The target is 2-hydroxy-3-oxopropionate reductase from Pseudomonadota.

Target sequence: MGPHGAGQLAKLANQMIVGITIGAVAEALLLAERGGADPAKVREALRGGFADSRILEVHGQRMVERDFAKRAAITVQIKDLRNALTTGAELGFDAPITQLFEQLYRSAADHGWADADHAGLWLELARRNGMK

Starting nanobody, numbered sequentially: QVQLQESGGGLVQAGGSLRLSCAASGNVSSITWMGWYRQAPGKEREFVAGILSDLTNYADSVKGRFTISRDNAKNTVYLQMNSLKPEDTAVYYCAADLIGGDEHYWGQGTQVTVSS

Folding the sequences together gives this model.
């Protein structure tokens, strides 16, 4: 049997990478900020290197500016990661990173950020660390 | 370990205003987030408003009518509720989260009843 739903699987892979990378960027910028670095300068210093990504560029800027107005809602990100976990279970695949991030996005929604942009996972990580 | 004490609930006519208060005591220096939730009879508890440092957010149903604020010196958050509607009738709960935790600490709740 050839690849069943190859386009759908590619979309799931995309949504996993986007959702996870947003969290990685948010956590890294928050850590740097906790240590006294200017997150805007950290973001620019990472551009062009292996840590660079479209997510660092676009969503990282939203985090630096604290602009979490909805463009793609956290509720949508939760749904997409849940779909990836469900498909993984059907395929016998364990996705621990996706599972962790689905839980983090759900916690953000529980704190009233369900309709914030998915870059707003930053708010959940900031909340966990007592940062602003 | 944090204790939360809500106050300010009551009966009010539609279009009226109330201000709820939630005073925190105990390990208050570890609080990273505070918010308000509400539960109407037969419904699930739902988010109303939250405050993270100087960042506030609101449920769509209360935006423009409710304002959350806090007084750090008193370890107290407030919910100013204006233009109240009968649909706002619920028990209102204060919640607090500590650094690193996923668990809400809850107050006992205060009843708000909005009559038509």

All structures and binding effects described here come from computation rather than measurement.

## Variant 1

Combining S to F at position 53, L to V at position 55 and D to Y at position 102 gives far worse predicted binding. No reliable pose emerges. In the parent sequence, S53 rests against target K132, L55 grazes target L123, and D102 forms a salt bridge with target R128. No single substitution can be blamed.

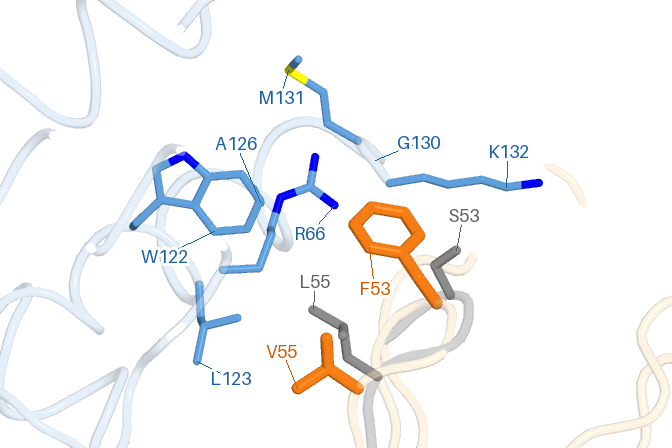
Positions 53 (S to F) and 55 (L to V) near target L123 and K132, with old side chains gray, new ones orange and target residues blue. Dashes in these pictures mark polar contacts in a single prediction; only those that persist from model to model count as bonds in the text.

## Variant 2

For L to D at position 52, the predicted verdict is a severely impaired binder. L52 in CDR2 lies against target R127, whereas D52 yields no credible complex. Despite arginine's positive charge, this site appears to need a nonpolar surface.

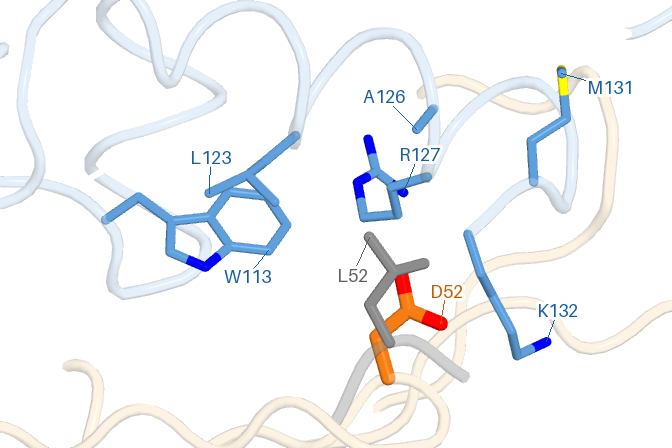
L to D at position 52, beside target W113 and R127.

## Variant 3

With I to L at position 99, engagement with the target is expected to remain steady. Both isomers pack against target N129, suggesting that branching matters little at this CDR3 position. The parent sequence is retained.

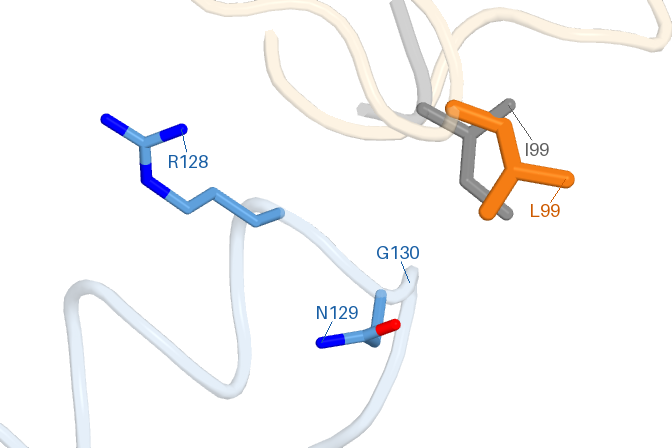
I to L at position 99, beside target N129.

## Variant 4

It would seem that S to T at position 53 with D to Y at position 97 leaves predicted affinity far lower. The binder cannot be placed reliably. D97 hydrogen-bonds to target H111 and pairs with target R127; tyrosine removes that charge and may crowd the site, although T53 could also contribute.

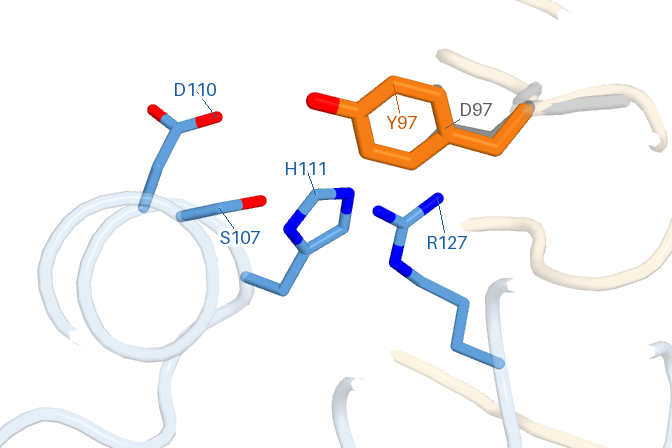
D to Y at position 97, laid onto the earlier pose near target H111 and R127.

## Variant 5

For I to R at position 99, the computed affinity improves. Packing against target N129 gives way to a hydrogen bond with its backbone, which plausibly outweighs the like charge of nearby target R34. This variant becomes the parent sequence.

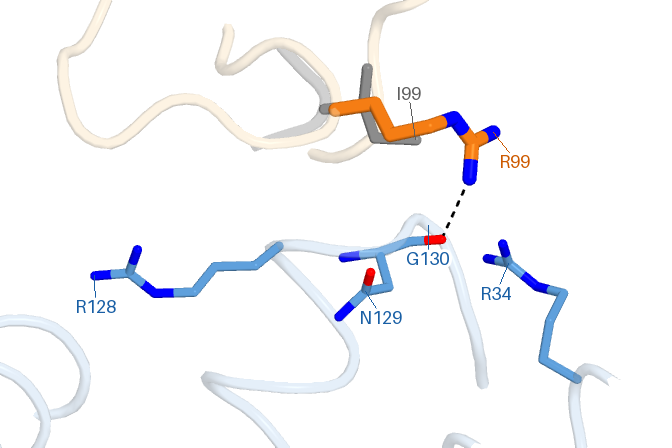
I to R at position 99, near target R34 and N129.

## Variant 6

L to F at position 52 with D to T at position 102 registers a predicted loss. Binder F52 extends its packing beyond target R127 to W113, A126 and M131, and binder L55 reaches target K132. However, T102 only brushes target R128. The lost salt bridge may outweigh the added packing, but the effects are not separated.

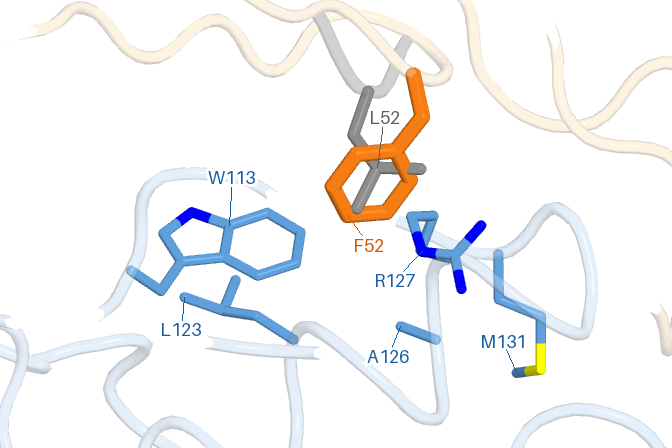
L to F at position 52, among target W113, A126, R127 and M131.

## Variant 7

In brief, T to Y at position 32 is predicted to give much weaker binding. T32 in CDR1 hydrogen-bonds to the backbone of target R127 and sits against target G130. Tyrosine gives no dependable pose, perhaps because its ring cannot fit so near the target's main chain.

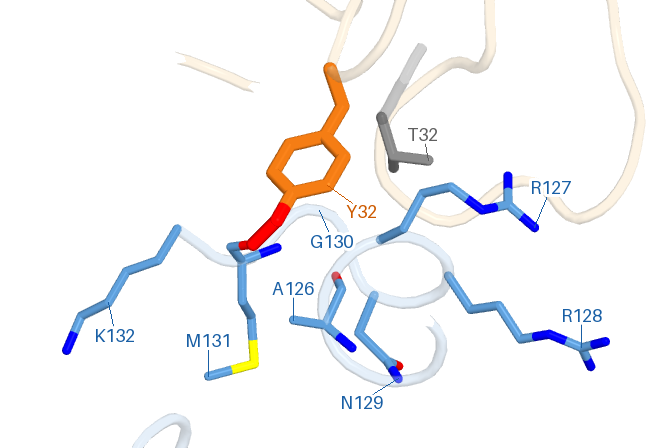
T to Y at position 32, near target R127 and G130.

## Variant 8

Together, N to Y at position 57, D to W at position 97 and G to Q at position 101 give a binder predicted to be greatly impaired. Its placement is unresolved. In the parent sequence, N57 bonds to the backbone of target H111 and G112, and G101 skims target R127. All three replacements add bulk, so crowding is plausible.

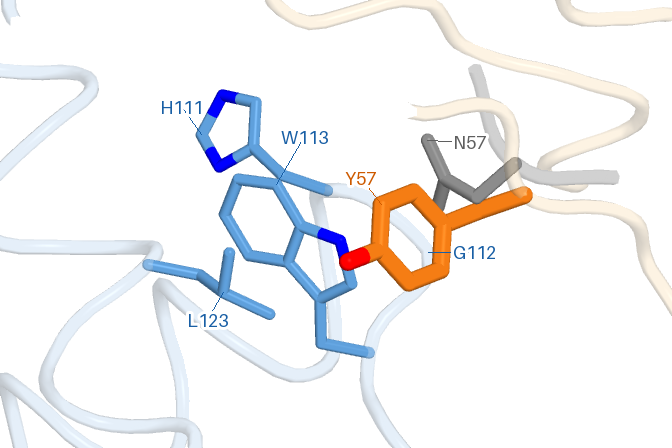
N to Y at position 57, near target H111, G112 and W113.

## Variant 9

With D to I at position 97, predicted engagement fades sharply. No convincing complex forms in the model. Isoleucine can reproduce neither the hydrogen bond to target H111 nor the salt bridge to target R127, suggesting that this position needs polarity.

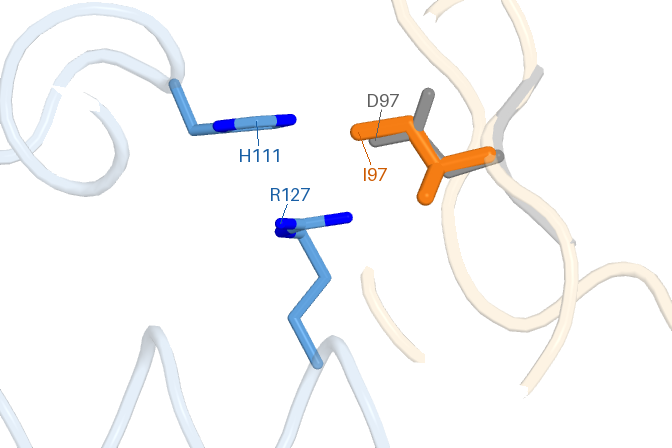
D to I at position 97, laid onto the earlier pose beside target H111 and R127.

## Variant 10

H to D at position 104 would seem to leave predicted affinity much lower. H104 in CDR3 hydrogen-bonds to target D110 and packs against target H111, while the variant lacks a trustworthy pose. In this background, the new carboxylate may be repelled by target D110 and the binder's own D97.

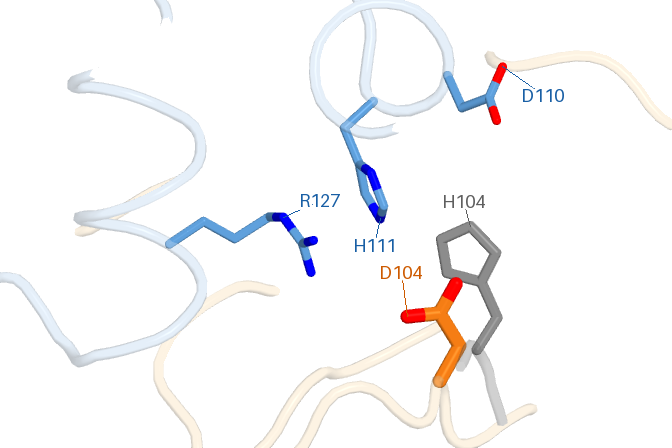
H to D at position 104, near target D110, H111 and R127.

## Variant 11

With L to I at position 55, D to S at position 97 and G to R at position 100, modelled affinity rises. S97 gives up the salt bridge but still bonds to target H111, and binder T32 and W33 gain hydrogen bonds to target R127 and H111, respectively. I55 still grazes target L123, and R100 preserves the backbone bond to target R128. Credit cannot be apportioned, and all three enter the parent sequence.

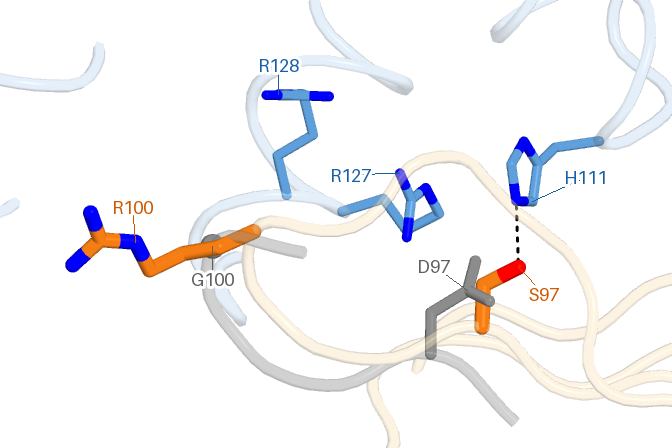
Positions 97 (D to S) and 100 (G to R), near target H111, R127 and R128.

## Variant 12

S to Y at position 97, L to V at position 98 and G to D at position 101 amount to a large predicted loss. No pose is well supported. In the parent sequence, the backbones of L98 and G101 bond to target R127. The substitutions may distort this loop, and bulk at 97 is again suspect.

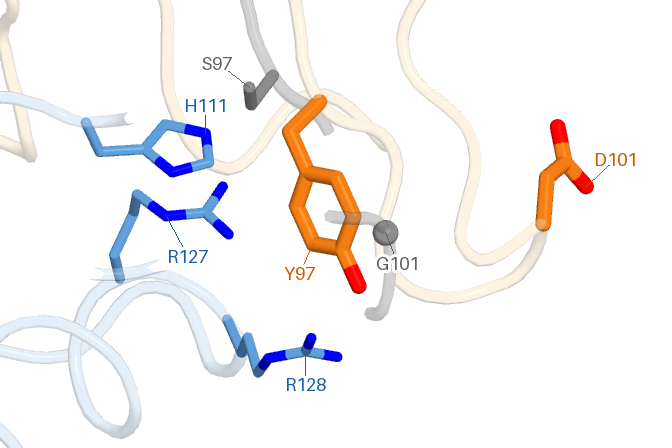
Positions 97 (S to Y) and 101 (G to D), near target H111, R127 and R128.

## Variant 13

The predicted result of N to S at position 57 with H to D at position 104 is better binding. S57 loses the bond to the backbone of target G112, but D104 bonds to target H111 and forms a salt bridge with target R127, which binder S97 now also contacts. The contrast with variant 10 suggests that D104 can assume the former role of D97 once that charge is gone, though other residues differ too. Both substitutions are carried forward.

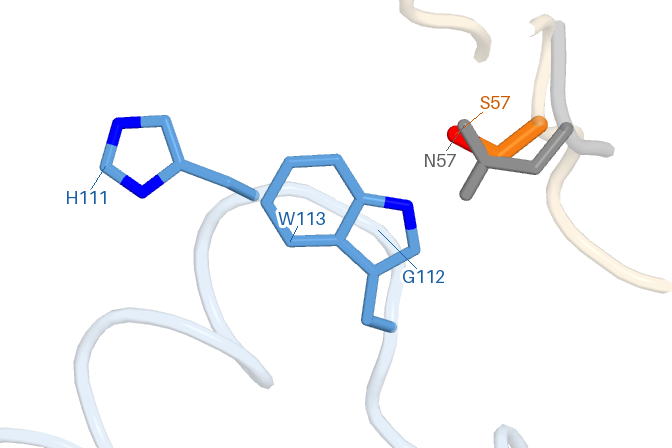
N to S at position 57, near target H111, G112 and W113.

## Variant 14

R to E at position 100 yields a predicted impairment. Both residues make the same backbone hydrogen bond with target R128, so the contacts do not explain the difference.

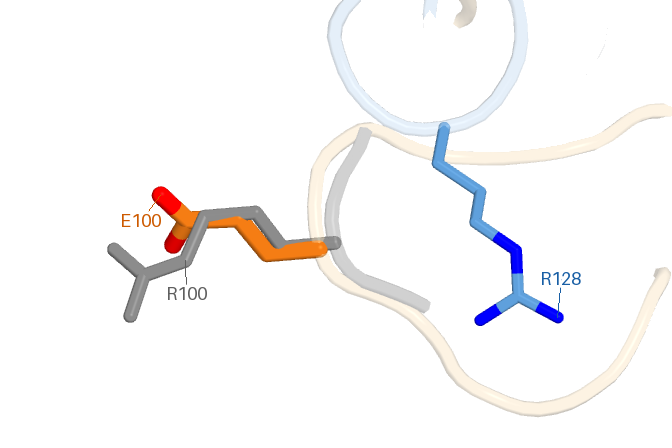
R to E at position 100, beside target R128.

## Variant 15

With S to E at position 53, engagement is expected to intensify. Where S53 touches target K132, E53 packs against target M131. Binder L52 leaves target R127 and joins I55 on that methionine as well. The gain plausibly reflects better CDR2 packing, since no new salt bridge appears. The substitution is kept.

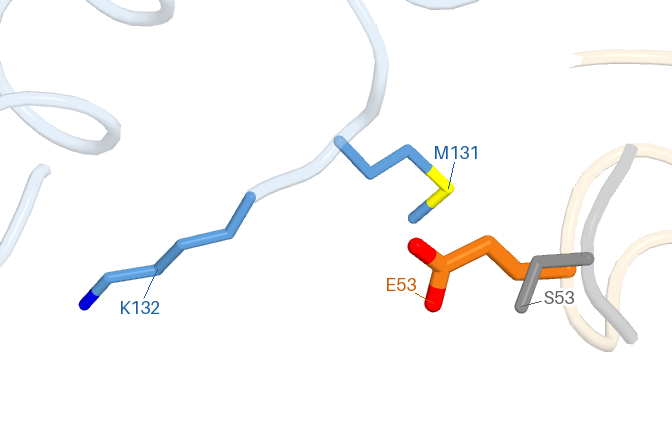
S to E at position 53, beside target M131 and K132.

## The resulting design

Variant 15 is the best design overall, with a confidently modelled interface and far better predicted binding than the start.

Final sequence: QVQLQESGGGLVQAGGSLRLSCAASGNVSSITWMGWYRQAPGKEREFVAGILEDITSYADSVKGRFTISRDNAKNTVYLQMNSLKPEDTAVYYCAASLRRGDEDYWGQGTQVTVSS

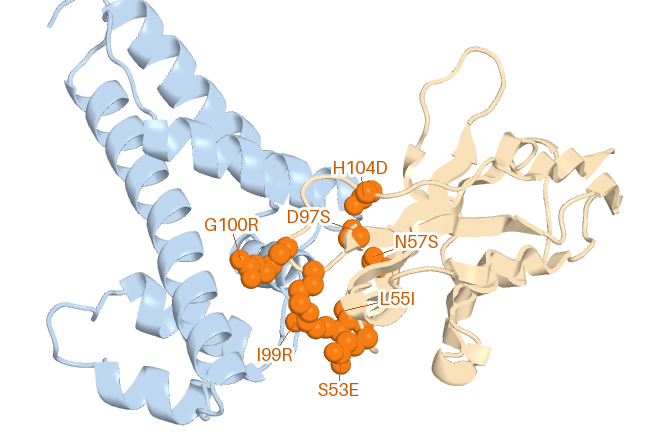
The final complex, with the target pale blue, the binder pale orange and side chains that differ from the start as orange spheres.

The predictions favor a polar CDR3 around target H111 and R127, with a small polar residue at binder position 97 and an aspartate at either 97 or 104, apparently not both. They favor arginine at 99, reaching the backbone of target N129, and arginine over glutamate at 100. In CDR2, L52, E53 and I55 supply packing around target M131. Compact T32 holds the backbone of target R127, while binder W33, Y37 and F47, never varied, provide aromatic contacts along target residues 110 to 113.

The models disfavor a large ring at 32, aspartate at 52 and bulky or nonpolar residues at 97. Replacing D102 also warrants caution, although it is never tested alone.